# A nanobody against a Lachnospiraceae lysozyme

The target is a lysozyme from Lachnospiraceae: MIDVRRAVIKLDGFAEDDAEDIRRCLMTLYSVRVGEQPLDRDFGIDNSFLDRPVNIAKNLFALEVIEKTKKYEKRAEVDKVEYEFQKTGQMIPIIYLKKRGDEA

The starting nanobody, numbered sequentially rather than by an antibody scheme: QVQLVESGGGLVQAGGSLRLSCAASGNFSKNNVRGWYRQTPGSQRELVATIVMRPNGEAGNTNYVDSVKGRFTISGDNAKNTVYLQMSSLKPEDTAVYYCNLMFLDQDTGRVKEYWGQGTQVTVSS

Computed backbone of the complex, before any changes:
Amino acid sequence: MIDVRRAVIKLDGFAEDDAEDIRRCLMTLYSVRVGEQPLDRDFGIDNSFLDRPVNIAKNLFALEVIEKTKKYEKRAEVDKVEYEFQKTGQMIPIIYLKKRGDEA
Amino acid sequence: QVQLVESGGGLVQAGGSLRLSCAASGNFSKNNVRGWYRQTPGSQRELVATIVMRPNGEAGNTNYVDSVKGRFTISGDNAKNTVYLQMSSLKPEDTAVYYCNLMFLDQDTGRVKEYWGQGTQVTVSS
């Protein structure tokens, strides 16, 4: 259903050096499953709901990405999550991120 | 516990409009997914639209089933803890009981918590 490992990360409003670093951090965050990091078992994406019906899985994935990005990448804020349908029946998430607001 | 109360259903002629409301009880402070589903007798409950509610941010990340795109709009009001479904260009095929739904990720248990309203009837006459 949702192919989390092939997620596309779109950054808006970042300087190039910052964008490269943030992209690398987010790629790691989104590719690790919750529980796989022994030193921080909450790090990564919970995949337990990705086999649910597609419309539910899309909602829960978006929510999980929003929460984990807020926790682990303080420089970025998720703007939206879209999906690109593949011939295989998989969906590739497209995660749009912007600079975190000035709420300090 | 969270309680959801739908309102705004009723009888309307084809081509008409209705606005459904779904208020959530209490002070709900977690990011959550709200949705509208609909069901006719003998069928499975069908997703209509969803929105991510962020109590300390902007609501967004909407999703619609293809049959309602361009006709229905989901929106949220954090101050009232309420989501709306604006339905326009209604068709007899939209006749159903409409249910609102709330889901959030419970970090304490690691489980998805899910709540449903009691439903509101929408009837579109030809």

All structures and binding effects here are computed, so however plausible, they remain unmeasured predictions.

## CDR2 and the neighboring loops

The first variant tries Ile51→Thr in the binder's CDR2, and predicted binding rises. Ile51 has no lasting contact with the target, while the smaller, polar threonine just grazes the target's Asn59. In CDR3, Gln107 gains a hydrogen bond to the target's Glu67, so the benefit may be indirect. This variant becomes the reference, the best design so far, on which further changes are made.

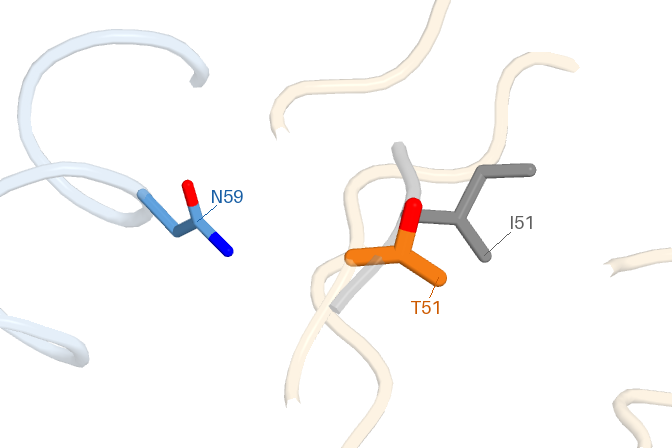
Ile51→Thr beside the target's Asn59, with the old side chain gray, the new one orange and target residues blue. Only one of the repeated predictions is pictured each time, with dashes for its possible hydrogen bonds; some don't hold up in repeat predictions, and the text doesn't count them.

Asn32→Tyr + Val112→Asp makes the modelled binder hold much less tightly than the reference. Position 32 only brushes the target's Leu63, before and after. Asp112 keeps valine's contact with the target's Leu60 and forms a salt bridge to its Arg52, but loses the packing against its Phe49. The binder's Gln107 also loses its hydrogen bond. A new salt bridge evidently does not guarantee a gain, though either change could be responsible.

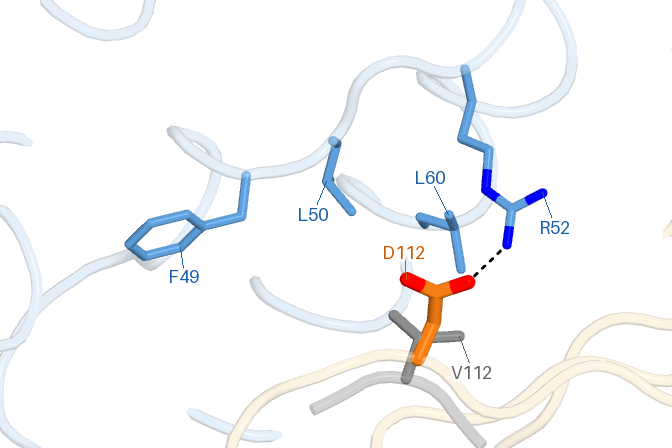
Val112→Asp among the target's Phe49, Leu50, Arg52 and Leu60.

Ser29→Gly in CDR1 brings predicted binding up against the reference and is carried forward. Neither residue makes steady contact with the target, so the contacts offer no explanation. Glycine may let the loop adopt a more favorable backbone shape.

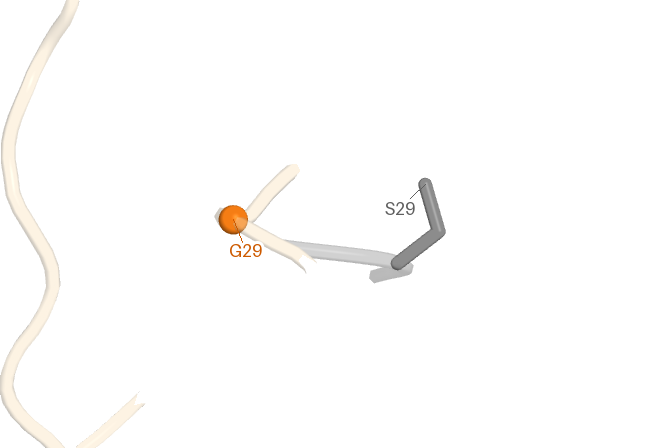
Ser29→Gly, with the old binder laid onto the new pose and no target residue near enough to draw.

With Arg54→Leu + Gln107→Ser in place, binding is predicted to be weaker than for the reference. Arg54 rests against the target's Ile66 and hydrogen-bonds to the backbone of its Val78 and Asp79. Leucine preserves the packing, but its side chain cannot donate hydrogen bonds. Ser107, meanwhile, gives up glutamine's light touch on the target's Glu67. The lost backbone bonds seem the likelier cause, although the changes are not tested separately.

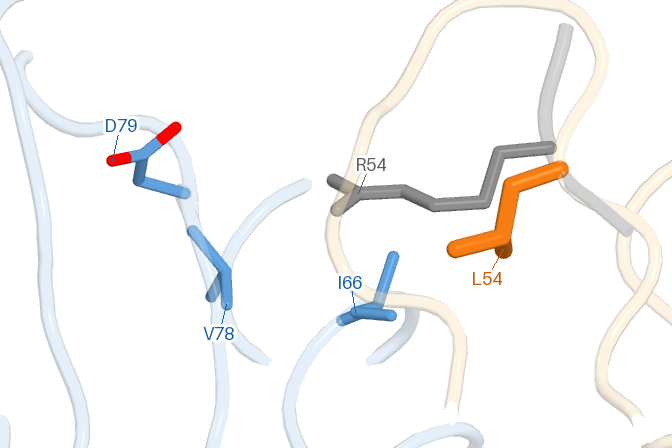
Arg54→Leu near the target's Ile66, Val78 and Asp79.

## CDR1 and the tip of CDR3

The computed effect of Asn31→Trp on binding is strongly unfavorable. Asn31 lies against the target's Ile66 and Glu67 and hydrogen-bonds to the latter. The tryptophan variant cannot be placed reliably, so its contacts are unknown. A large indole ring may be too much for a site occupied by a small polar side chain.

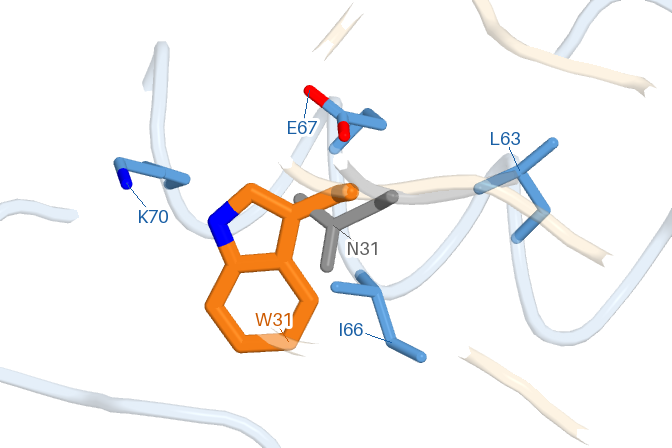
Asn31→Trp with the target's Leu63, Ile66, Glu67 and Lys70.

The next variant tries Gly110→Leu, and modelled binding holds steady. Gly110 hardly reaches the target's Asp46, whereas leucine settles against its Asp42. A hydrocarbon side chain probably gains little beside a charged loop residue. The reference keeps glycine.

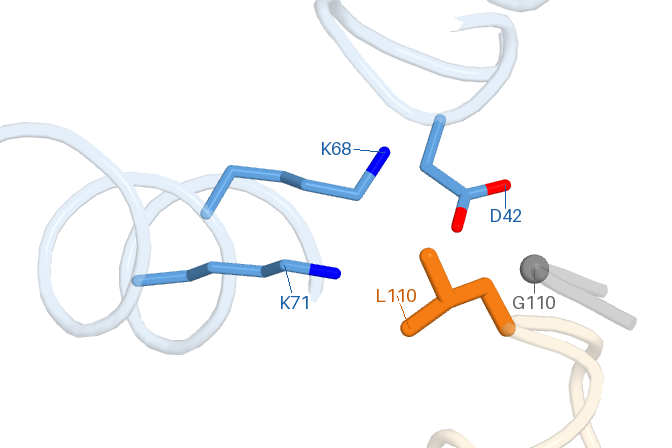
Gly110→Leu with the target's Asp42, Lys68 and Lys71.

Val33→Gln is expected to loosen the binder's grip greatly. Valine nestles against Asn59, Leu60 and Leu63 on a target helix. Glutamine adds a hydrogen bond to Asn59 but leaves both leucines, and the binder's Thr50 loses its packing on the target's Asn55 and Ile56. The binder's Gln107 does gain contact with the target's Glu67. Still, one hydrogen bond appears to be a poor exchange for a snug hydrophobic fit.

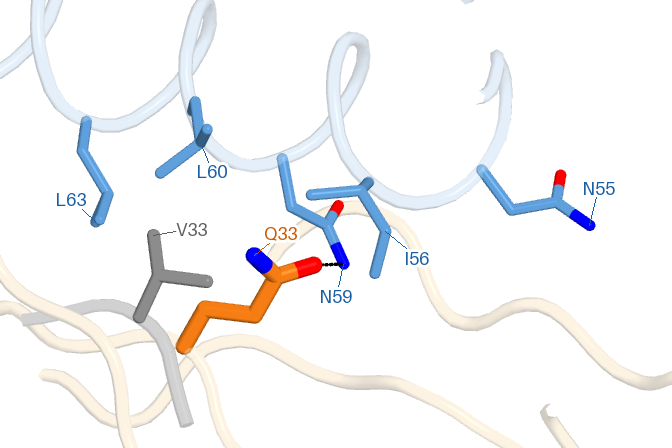
Val33→Gln with the target's Asn55, Ile56, Asn59, Leu60 and Leu63.

Asn31→Asp + Val112→Arg moves predicted binding up, and this variant becomes the reference. Asp31 stays against the target's Ile66 and trades the hydrogen bond to its Glu67 for a salt bridge to its Lys70. Arg112 retains the contact with the target's Leu60, presumably through its long aliphatic stem, and adds a hydrogen bond to its Ser48.

Both new residues sit near like charges on the target, Asp31 by Glu67 and Arg112 by Arg52. The new bonds appear to outweigh that repulsion, but the credit cannot be divided between the two changes.

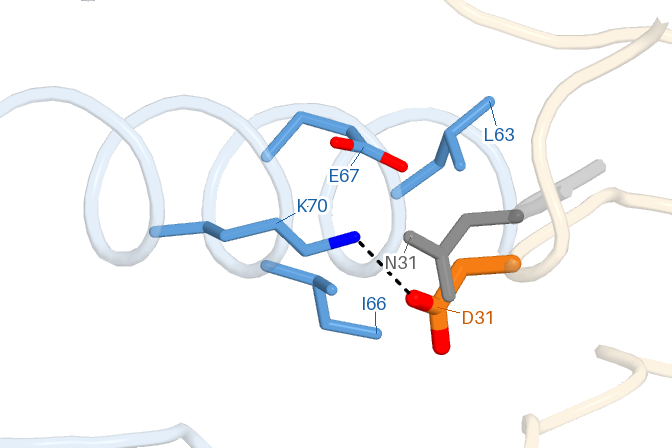
Asn31→Asp with the target's Leu63, Ile66, Glu67 and Lys70.

## Thr50 and CDR3 along the helix

With Thr50→Leu + Leu105→Ile in place, modelled binding is far weaker than for the reference. Leu50 touches the target's Ile56 and Asn59 but lacks the hydroxyl that bonds threonine to Asn59. Ile105 extends leucine's contact with the target's Glu67 to its Leu63 and Glu64.

Elsewhere, the binder's Leu47 and Met103 lose contact with the target's Asn55 and Ile56, respectively, and its Glu114 loses a salt bridge to the target's Arg52. The binder's Glu58 also approaches the like-charged Asp79 of the target. Such scattered effects suggest that the whole binder has shifted.

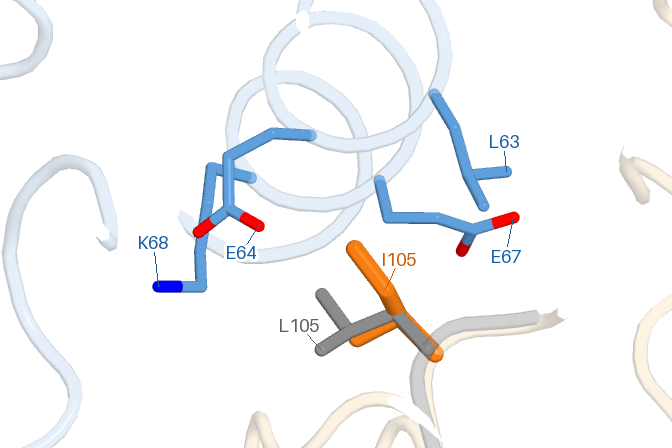
Leu105→Ile with the target's Leu63, Glu64, Glu67 and Lys68.

The predicted effect of Thr109→Gly + Gly110→Val is roughly nil, and the reference stands. Thr109 has no steady partner, and glycine only skims the target's Glu64 and Lys68. Val110 firms up a faint contact with the target's Asp42. The binder's Leu105 gains packing while its Gln107 loses a hydrogen bond, so small gains and losses may cancel.

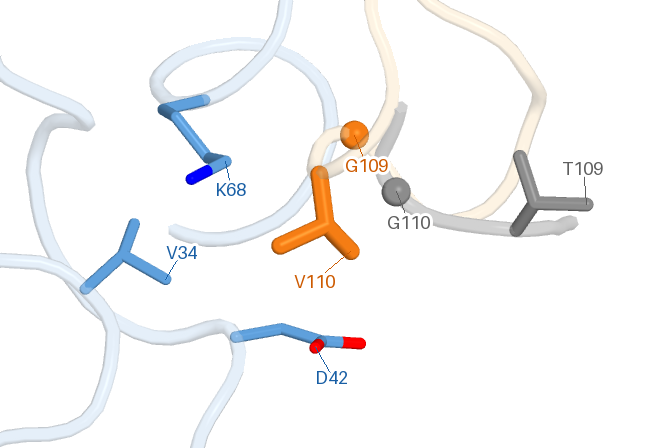
Thr109→Gly + Gly110→Val near the target's Val34, Asp42 and Lys68, with the old binder laid onto the new pose.

The next variant tries Asp31→Asn + Thr50→Ser, and predicted binding drops. Asn31 regains its hydrogen bond to the target's Glu67 but gives up the salt bridge to its Lys70. Ser50 still bonds to the target's Asn59, yet without threonine's methyl group it no longer packs against Ile56 on the same helix. The binder's Gln107 loses its hydrogen bond too. The result is consistent with a preference for Asp31, Thr50 or both.

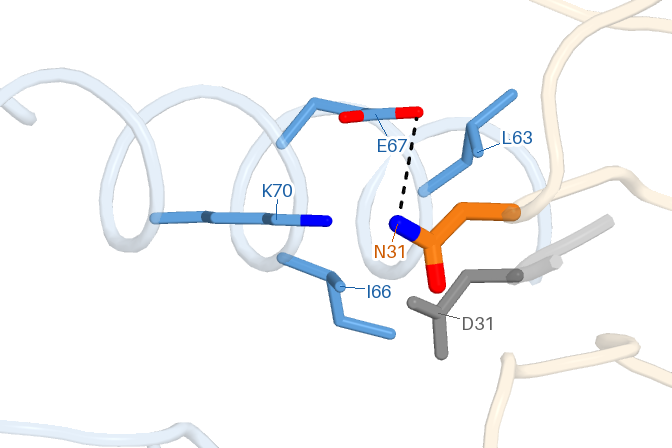
Asp31→Asn with the target's Leu63, Ile66, Glu67 and Lys70.

## Around the target's Arg52 and Asn59

Leu105→Ile + Glu114→Arg makes the binder hold much less tightly in the model. Ile105 again spreads across the target's Leu63, Glu64 and Glu67. Position 114 exchanges a salt bridge with the target's Arg52 for a close approach of two positive charges. The binder's Arg112 leaves the target's Leu60 and pairs with its Asp46 and Glu64. Charge reversal is a plausible cause, but Ile105 has now appeared in two much weaker variants and may contribute.

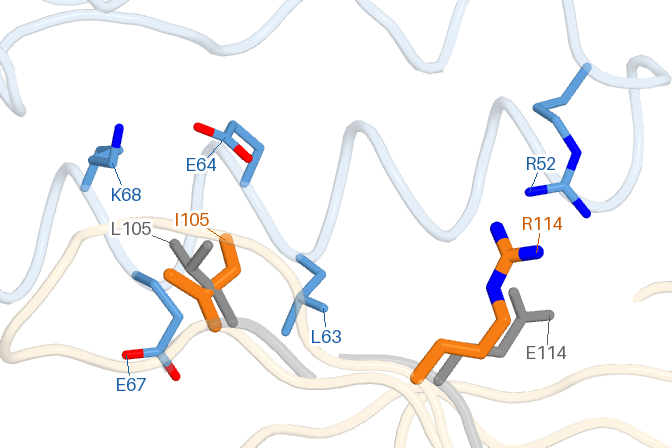
Leu105→Ile + Glu114→Arg with the target's Arg52, Leu63, Glu64, Glu67 and Lys68.

Val52→Leu + Thr109→Ala brings computed binding up, and both changes join the reference. The binder's Val52 presses on the target's Asn59, whereas the longer leucine lightly touches Asn59, Ala62 and Ile66. Position 109 has no steady contact in either form. Broader coverage of the helix may help, but these faint contacts do not clearly explain the gain.

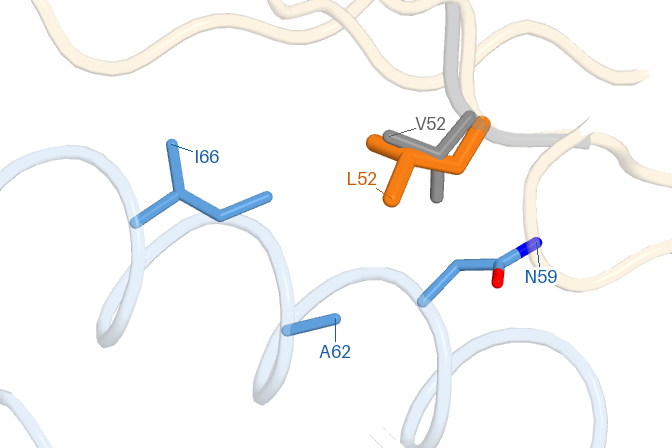
Val52→Leu facing the target's Asn59, Ala62 and Ile66.

With Phe104→Leu + Glu114→Gln in place, expected binding is far weaker than for the reference. Both residues at position 104 only graze the target's Leu63. Glutamine resembles glutamate in size but has no charge, and the salt bridge to the target's Arg52 fades to a slight touch. The binder's Gln107 also loses contacts with the target's Glu67 backbone and Lys71. The missing charge is a likely factor, though phenylalanine could matter for supporting the loop.

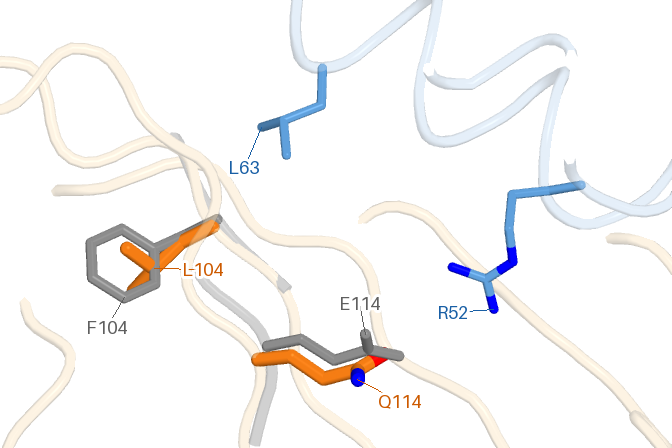
Phe104→Leu + Glu114→Gln with the target's Arg52 and Leu63.

The modelled effect of Thr51→Pro + Gly110→Asn is strongly unfavorable. Pro51 loses threonine's faint contact with the target's Asn59, and Asn110 merely brushes the target's Val34, Asp42 and Lys68. The binder's Val33, Asn63 and Gln107 lose contacts with the target's Leu60, Lys58 and Lys71, respectively. Since position 110 tolerates leucine and valine, suspicion falls on proline, whose rigid ring and missing backbone NH could distort CDR2.

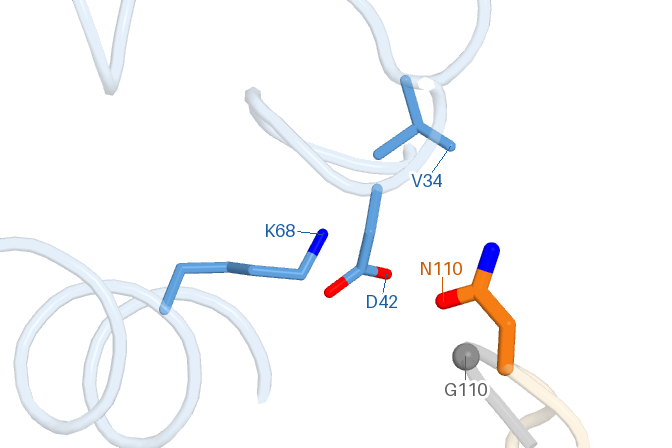
Gly110→Asn near the target's Val34, Asp42 and Lys68.

The next variant tries Val33→Tyr, and predicted binding drops sharply. Tyrosine keeps contact with the target's Asn59 and Leu60 and reaches its Ile56, but leaves its Leu63. The binder's Thr50 and Met103 both lose their hold on Ile56, as though the ring crowds them out. New salt bridges from the binder's Arg112 do not make up the difference. Together with the glutamine variant, this suggests a site suited to a compact nonpolar residue.

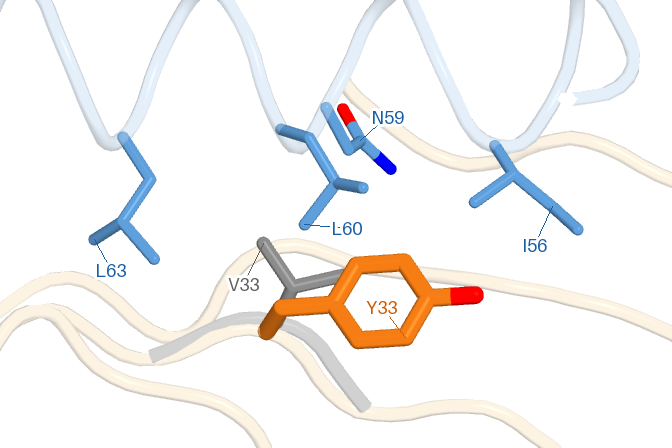
Val33→Tyr with the target's Ile56, Asn59, Leu60 and Leu63.

Glu114→Tyr is predicted to make the binder hold much less tightly. The salt bridge to the target's Arg52 disappears, and tyrosine finds no steady partner. The binder's Val33 and Met103 also lose contact with the target's Leu60 and Ile56, respectively, despite a few new contacts elsewhere. This single change isolates position 114, and it agrees with the arginine and glutamine variants in pointing to a need for negative charge.

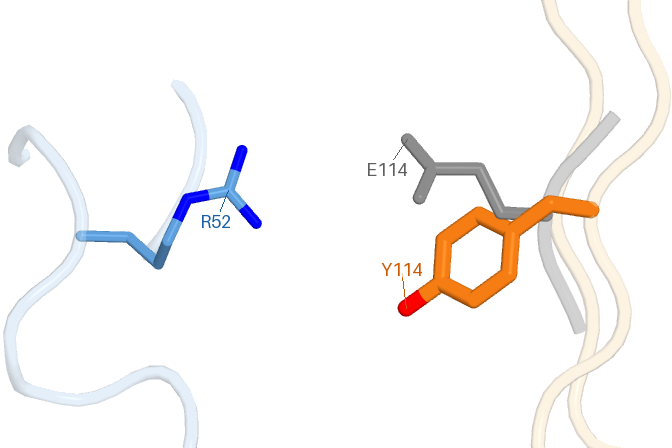
Glu114→Tyr beside the target's Arg52.

## What the target wants from a binder

The best design overall carries Ser29→Gly + Asn31→Asp + Ile51→Thr + Val52→Leu + Thr109→Ala + Val112→Arg. It is predicted to bind far better than the starting nanobody, and its interface is modelled with confidence.

Its sequence is: QVQLVESGGGLVQAGGSLRLSCAASGNFGKDNVRGWYRQTPGSQRELVATTLMRPNGEAGNTNYVDSVKGRFTISGDNAKNTVYLQMSSLKPEDTAVYYCNLMFLDQDAGRRKEYWGQGTQVTVSS

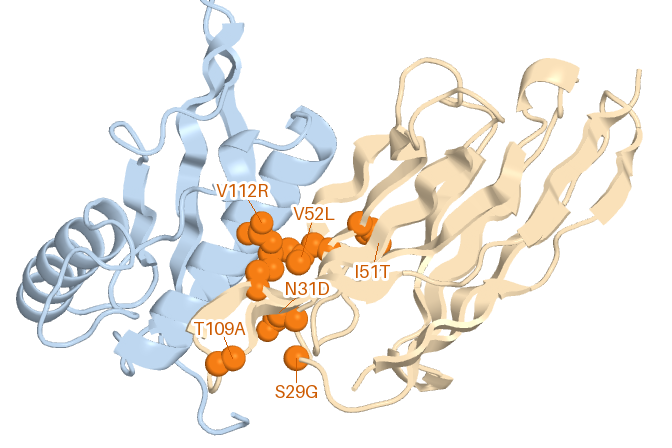
The final complex, with the target pale blue, the binder pale orange and side chains that differ from the start shown as orange spheres.

The predictions favor a close fit over the target's helical patch of Ile56, Asn59, Leu60 and Leu63. Compact, nonpolar Val33 sits at its center, with Met103 alongside. Thr50 appears to serve in two ways, offering a methyl group to the target's Ile56 and a hydroxyl to its Asn59.

Around this core, they favor well-placed polar partners, most clearly an acidic residue at binder position 114 opposite the target's Arg52. Evidence from paired changes also supports Asp31 facing the target's Lys70, Arg54 bonding to the backbone of its Val78 and Asp79, and Arg112 spanning its Ser48 and Leu60. Binder positions 109 and 110 seem relatively permissive, while the gains with Gly29 and Thr51 show that residues with little contact can matter.

The predictions argue against tryptophan at binder position 31, larger or polar side chains at 33, and removing the negative charge at 114. Less directly, they discourage proline at 51 and isoleucine at 105. An added hydrogen bond or salt bridge is unlikely to pay if it costs the packing on the helix.